# Mutating a minibinder against a bacterial DUF4325 domain-containing protein

Target, the DUF4325 domain-containing protein: MTTINDAMNEIKIGDVLHSSFAVSTEQGEMIFKLISNYFTQDNQVAVDFTNVDLIVSTFLNAAIGQLYGEYTTDYIQKHLTIENMSNEDLQVLKLVTDRAKEYFKDKRGFDNVFKKNFPNAEE

Starting binder: DDDDDDDEEIIIKMLKFIVEDLKIDKKRIEKKLKRKKDKGDKDLREILKQLQQDIEIIEAAEDKGDGNEVITAVLFYIFRFFFSRR

Modelled complex:
């Protein structure tokens, strides 16, 4: 039957991607947009990795790492739950999120270098 | 300090991010492809080929040591890696 979103706000990665492979930035952008929609409504969401056989850092950067550019770590910790990841995949996620936090702390320096070399790529 | 020194340090830091992540992804995909039951192997082989090419380009720019070539290569891949929404 139709899943009732109100009982548990949940993103089932394998269902959304129609794939057991979470391997591209395009896939990650899909997930990022879904998470962001919940966050703009101040809703909590669980991201469920059941039936996902392969997860790579490129996907996780786009899906989860980008959140740290728009939301505080506290906000993300309170509103985002990760479910059904293996320990190995969780270690990759931790690497991705730690680096995202570091990147966005230094973002002004990076943006200045980036704008100097790619003036058409504002934002 | 000069602007060039600060820019170079930021770029080198981001280069290490990108290379490390690409190598992790490469190993995970290679491990998956060694399993004979992989029905999605054509897509994974194409991604793997692109990852290997990207690693080679970045490492070659790092080895040759021309500041402009390194900066250009890194910023091009940083743009692709962090701003995929374009």

The structures and binding effects described here are plausible, but all are computed predictions rather than measurements.

## D7E and I10F

Does the D7E/I10F design bind more tightly than the starting binder? No, just as tightly, by prediction. In binder helix 1, E7 preserves aspartate's salt bridge to target K116 and its packing on V113. The larger F10 reaches target D106 as well as F110, but binder M14 loses F110, so the changes may cancel. The starting binder remains the current lead.

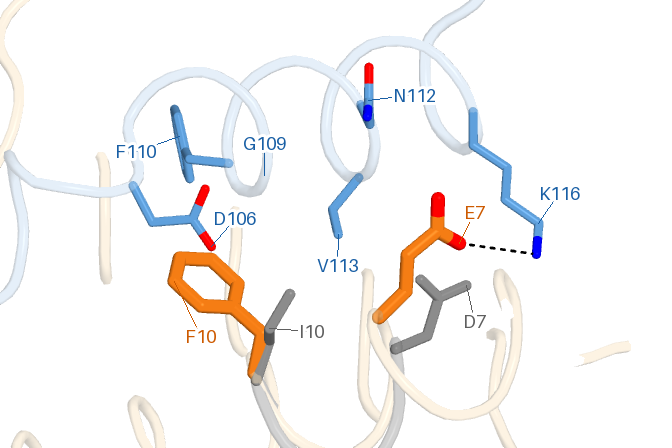
I10F and D7E near target D106, F110, V113 and K116, with old side chains gray, new ones orange and target residues blue. In every panel, a dashed line is a polar contact in that particular model; a bond that most other predictions lack is treated as absent in the text.

## K13Y, F79G and R86N

What's the verdict on K13Y, F79G and R86N? Indifferent: no real change is predicted. Y13 gives up a salt bridge to target E102, and G79, in helix 3, loses target F114. The terminal N86 picks up target E123, perhaps compensating. The current lead stays.

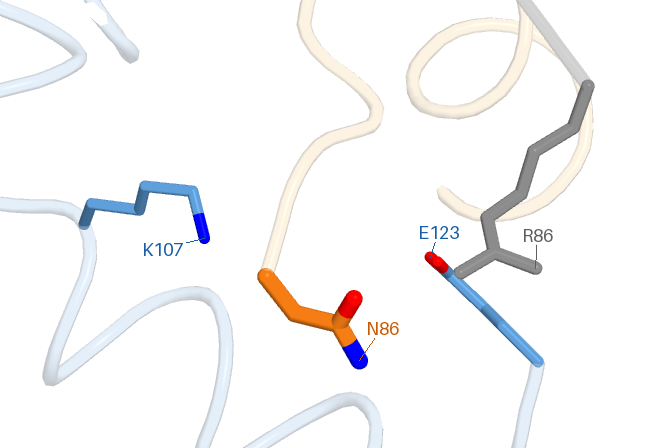
R86N near target K107 and E123, with the old binder laid onto the new pose.

## K13Q, M14R, I78L and F79L

What follows from K13Q, M14R, I78L and F79L? Reduced predicted binding, with no reliable pose. Q13 removes the charge that pairs with target E102, while R14 puts a charge where methionine lies against target Y103 and F110. Either could hurt, though the two helix 3 mutations cannot be excluded. None is kept.

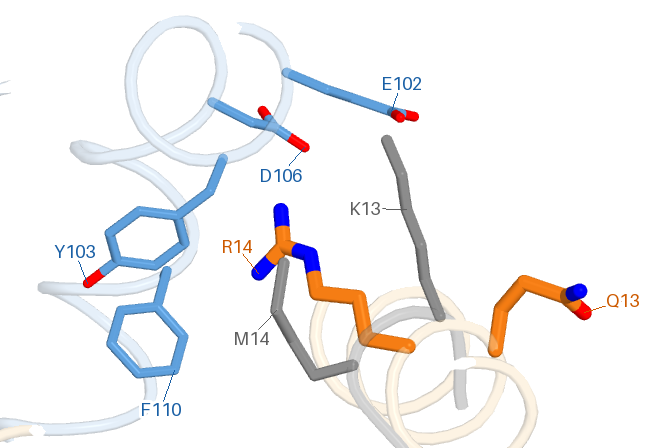
M14R and K13Q near target E102, Y103, D106 and F110, with the variant laid onto the earlier design's pose.

## D25S, K32I and I47F

Do D25S, K32I and I47F tighten binding? No, the prediction is weaker and the pose uncertain. In the current lead, which stays, helix 1's D25 hydrogen-bonds to the backbone and side chains of target S57 and T58. Serine, shorter and neutral, probably cannot match this. The other mutations replace residues touching target F21, L54 and V23, so they may contribute.

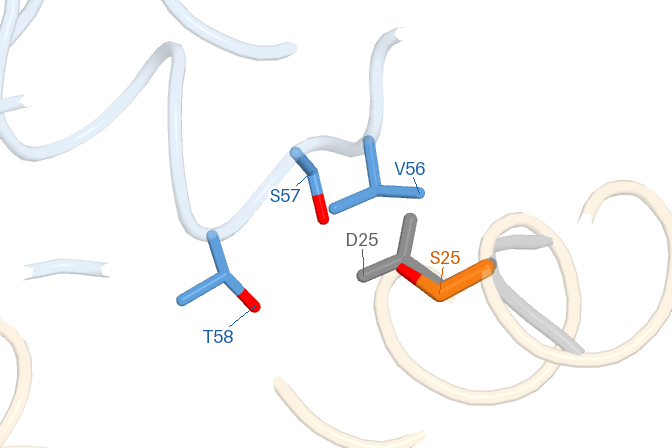
D25S beside target V56, S57 and T58.

## M14Y, F82Y and S84P

What's the verdict on M14Y, F82Y and S84P? Favorable: stronger binding is predicted. Like methionine, Y14 rests against target Y103, but it also hydrogen-bonds to D106 and the backbone of E102. A ring with a hydroxyl seems suited to this partly aromatic, partly polar patch.

In helix 3, Y82 reaches target T58, where phenylalanine had no steady partner. P84, in the tail, trades a hydrogen bond with target E29 for packing on Q66. The three share the credit, and this design becomes the current lead.

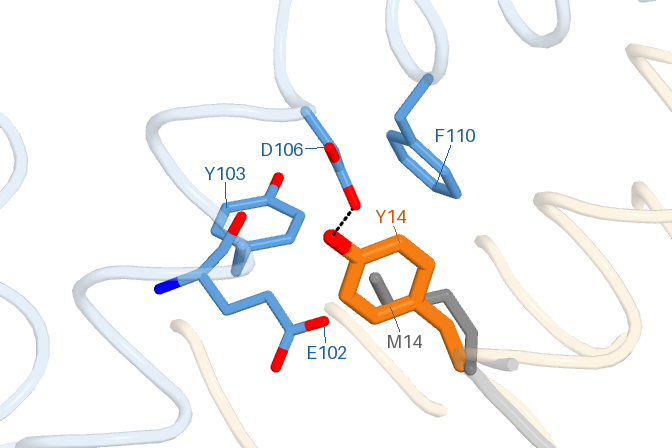
M14Y among target E102, Y103, D106 and F110.

## I10T, G40I, A73V and P84N

How do I10T, G40I, A73V and P84N affect binding? It is greatly reduced in the prediction, and no pose is trustworthy. Polar residues replace I10 and P84, which lie against target F110 and Q66. Branched side chains at loop position 40 and helix 3 position 73 might also strain the binder's fold. All are dropped.

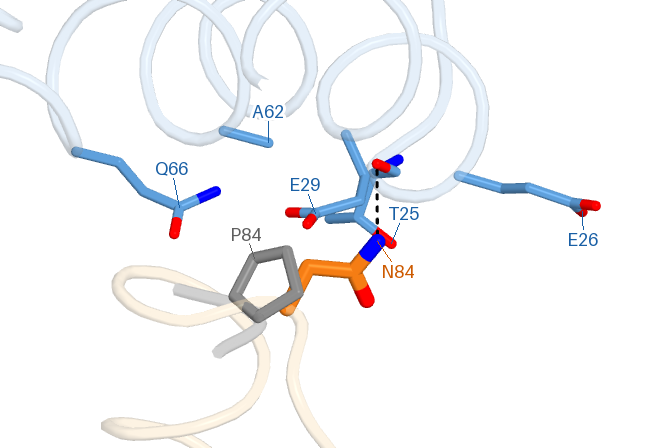
P84N near target T25, E29 and Q66.

## F17L and D25N

Does the F17L/D25N design bind more tightly than the current lead? No, less tightly, by prediction. In helix 1, F17 lies along target R99 and hydrogen-bonds to it through the backbone, whereas L17 only grazes it. N25 retains most of aspartate's hydrogen bonds but loses the one to target T58's backbone. Losing either the ring or the charge could matter, and neither mutation is kept.

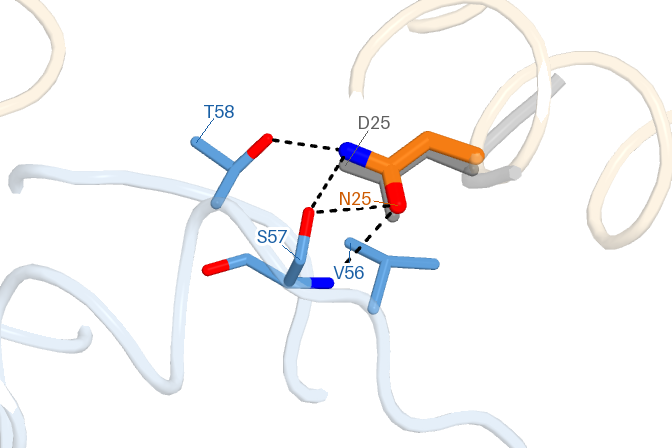
D25N beside target V56, S57 and T58.

## D7V and I29T

What's the verdict on D7V and I29T? Indifferent: predicted binding hardly moves. V7 still touches target V113 but cannot pair with K116, suggesting that this salt bridge is dispensable. Further along helix 1, T29 contacts target L54 where isoleucine contacts V56. The current lead stays.

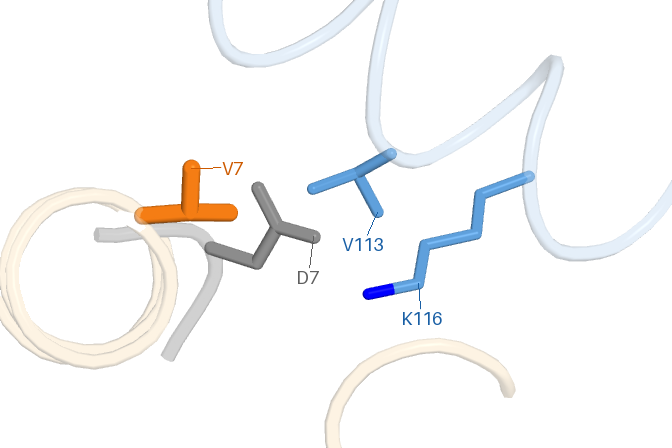
D7V next to target V113 and K116.

## I29V, K39R and F83M

What do I29V, K39R and F83M mean for binding? It is essentially unaltered in the prediction. V29 also switches from target V56 to L54, and loop position 39 has no steady partner with either basic residue. In the tail, M83 exchanges target N61 for Y103. These look like even trades, and none is adopted.

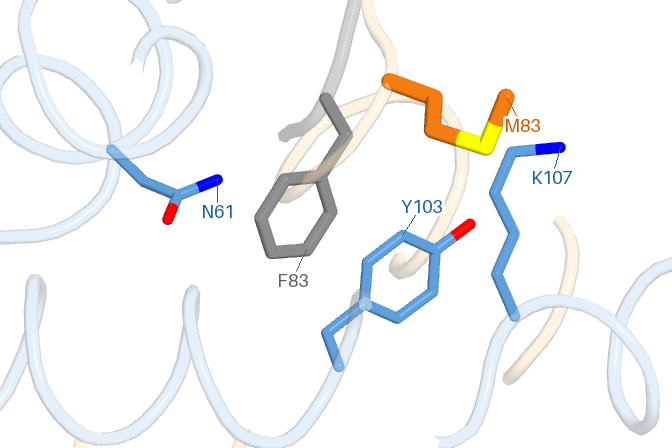
F83M near target N61, Y103 and K107.

## F17H and E20I

Do F17H and E20I improve on the current lead? No, predicted binding is about equal. H17 preserves phenylalanine's contacts with target R99, suggesting that another flat ring can serve. One helical turn away, I20 replaces a salt bridge to the same arginine with nonpolar packing. The current lead stays.

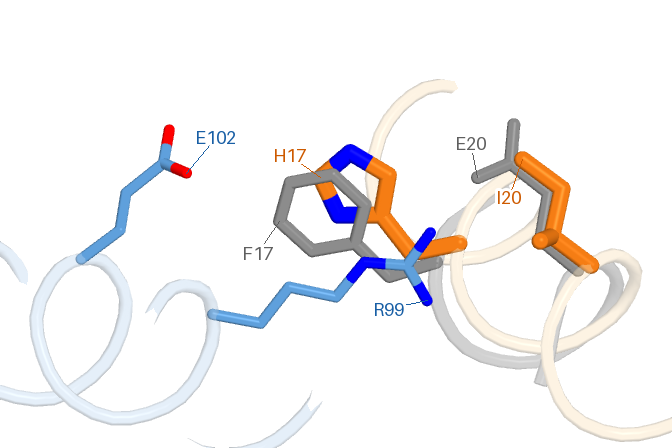
F17H and E20I near target R99 and E102.

## D25E, R28Y, K32F and R86M

What's the verdict on D25E, R28Y, K32F and R86M? Very unfavorable: much weaker predicted binding, without a dependable pose. Tyrosine cannot reproduce the salt bridges from helix 1's R28 to target E88 and D89, and E25 may be too long for the site at target S57 and T58. The other mutations, near target L54 and E29, prevent a firm attribution. All are discarded.

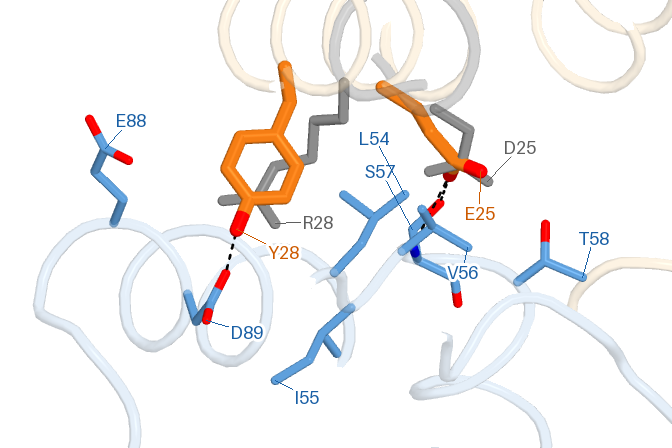
R28Y and D25E near target I55, S57, T58, E88 and D89.

## K13Y and L22Q

What is the consequence of K13Y and L22Q? Reduced predicted binding. K13 now pairs with both E102 and D106 on the target, whereas Y13 only hydrogen-bonds to E102, and binder Y14 also loses D106. K13Y appeared earlier without a net penalty, so the cost may reflect this newer network, or Q22 disturbing helix 1. Neither is kept.

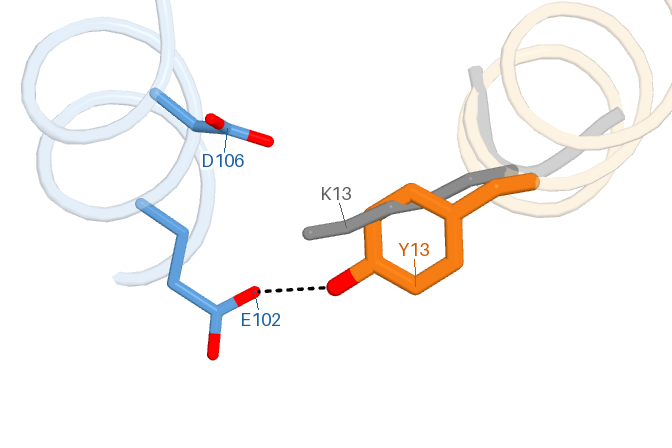
K13Y beside target E102 and D106.

## D21F and F79L

Does the D21F/F79L design bind more tightly than the current lead? Yes, more tightly, by prediction. Binder position 21, in helix 1, loses its salt bridge to target R99 but keeps its backbone hydrogen bond to S57. The new ring spreads across target S57, N61, L95, V96 and R99, covering nonpolar surface that aspartate leaves unused, while binder E20 still pairs with R99.

In helix 3, L79 retains target F110 but releases Y103. The ring is the likelier source of the gain, though it is not tested alone. This design becomes the current lead.

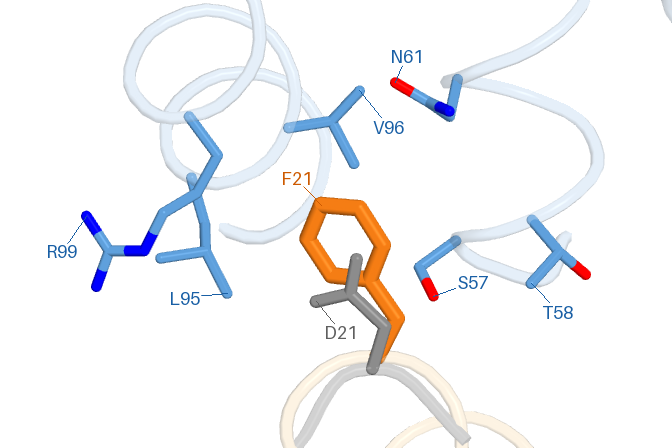
D21F among target S57, N61, L95, V96 and R99.

## D41N, G67L, I71V and I78L

What's the verdict on D41N, G67L, I71V and I78L? Favorable: stronger predicted binding. Loop residue N41 merely brushes target F21, and the other positions, in a loop and helix 3, have no steady target partner before or after. Their own contacts do not explain the gain, although binder F83 now reaches target N61 and A100. All four enter the current lead.

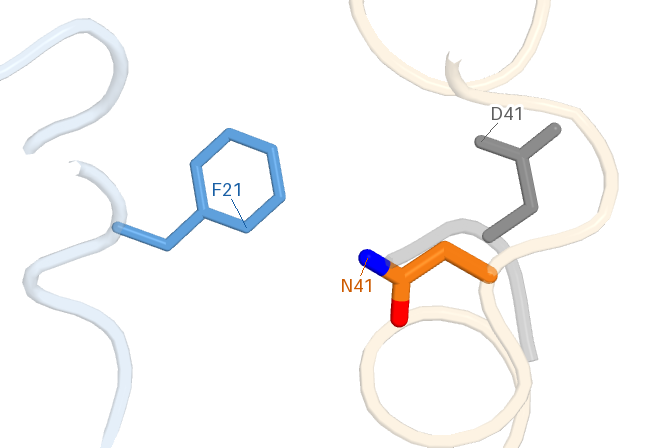
D41N near target F21.

## I10L and I29V

How does binding respond to I10L and I29V? The prediction shows a reduction. L10 gains packing on target D106, G109 and F110, but V29 loosens the contact with target V56. Binder F21 also loses target N61 and its hydrogen bond to S57, so gains at one end of helix 1 may come at the middle's expense. The current lead stays.

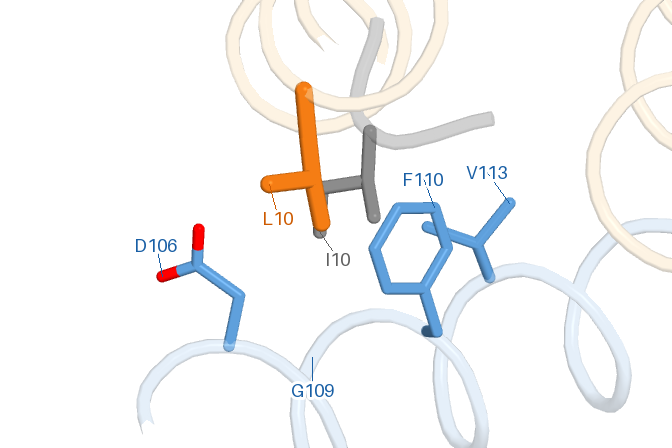
I10L near target D106, G109, F110 and V113.

## D7E, I47L and L75H

Do D7E, I47L and L75H give tighter binding? No, the prediction is far weaker, and the pose shifts. E7 loses target V113 and K116, while L47, in helix 2, still touches target V23. Position 75 has no steady target contact either way. Since D7E was tolerated earlier, one possibility is that the polar H75 unsettles helix 3, where F76 loses target F114. All are dropped.

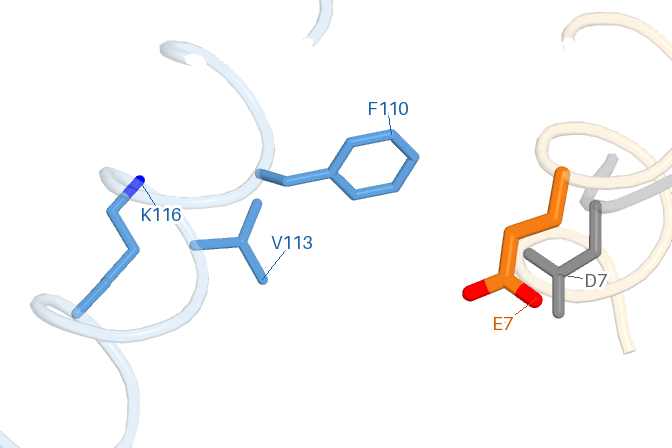
D7E near target F110, V113 and K116.

## E20D, R28H and I47N

What's the verdict on E20D, R28H and I47N? Very unfavorable: much weaker predicted binding. H28 offers a hydrogen bond to target E88 in place of arginine's salt bridges to E88 and D89 and its bond to the I55 backbone. D20 keeps target R99 but loses L95, and polar N47 scarcely meets target V23. These losses probably add up, and the current lead stays.

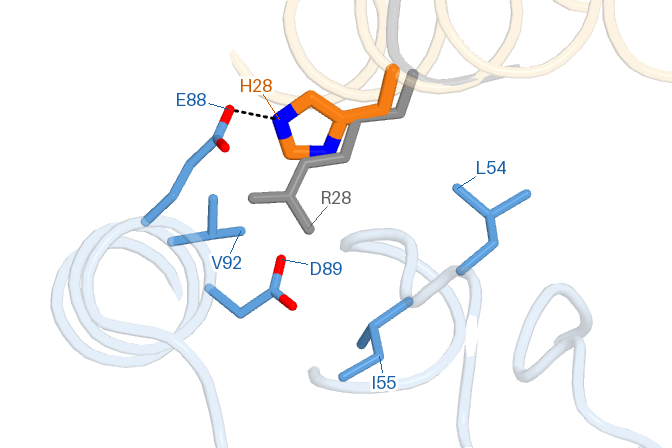
R28H near target I55, E88 and D89.

## D7S, F17R, K32M and R85K

What is the effect of D7S, F17R, K32M and R85K? Reduced predicted binding. R17 pairs with target E102 but brings a like charge close to R99, and binder K13 loses its own bridge to E102. In the tail, K85 gives up arginine's packing on target Y103 and F110 and its salt bridge to D111. S7 loses the bridge to target K116, while M32 preserves lysine's packing. The cost may be shared, and none is kept.

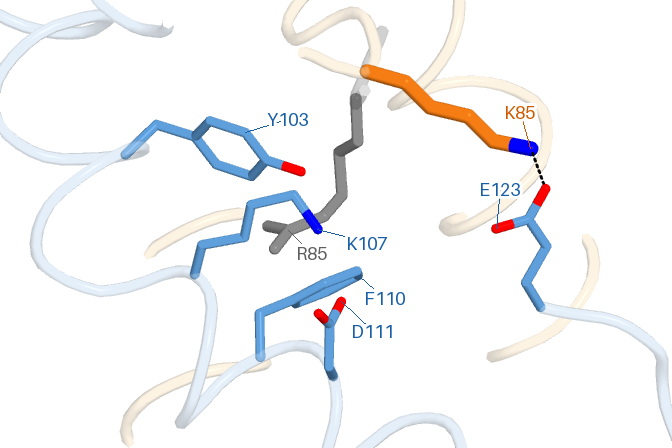
R85K near target Y103, F110 and D111.

## What the target wants from a binder

The best design carries M14Y, D21F, D41N, G67L, I71V, I78L, F79L, F82Y and S84P. It has a confidently modelled interface and is predicted to bind far better than the starting binder.

Final binder: DDDDDDDEEIIIKYLKFIVEFLKIDKKRIEKKLKRKKDKGNKDLREILKQLQQDIEIIEAAEDKGDLNEVVTAVLFYLLRFYFPRR

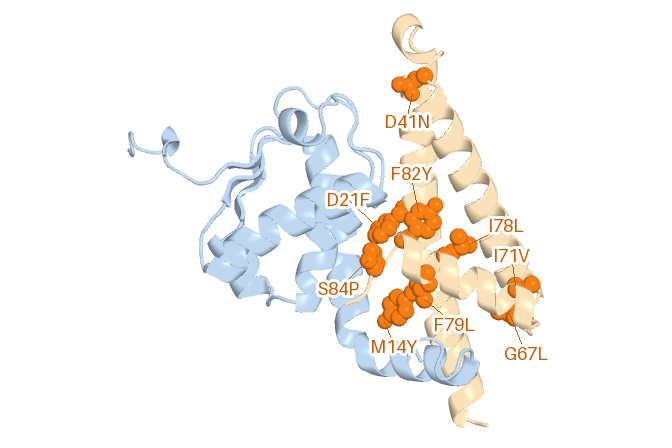
The whole final complex, with the target pale blue, the binder pale orange and side chains that differ from the start as orange spheres.

The predictions favor an interface built on binder helix 1, with tyrosine at 14 against target Y103 and D106, a flat ring at 17 along R99, and phenylalanine at 21 over L95 and V96. They favor aspartate at 25 for target S57 and T58, arginine at 28 for E88 and D89, and lysine at 13 for E102.

Elsewhere, the models favor hydrophobic side chains: binder I47 on target V23, and F76 and L79 on the aromatic patch around F110. Binder Y82, F83, P84 and R85 extend the interface to target T58, N61, Q66, Y103 and D111.

The predictions argue against replacing binder D25 or R28, placing positive charge beside target R99, or putting polar residues at binder positions 47 and 75. Because mutations always come in groups, each single-position preference remains an inference.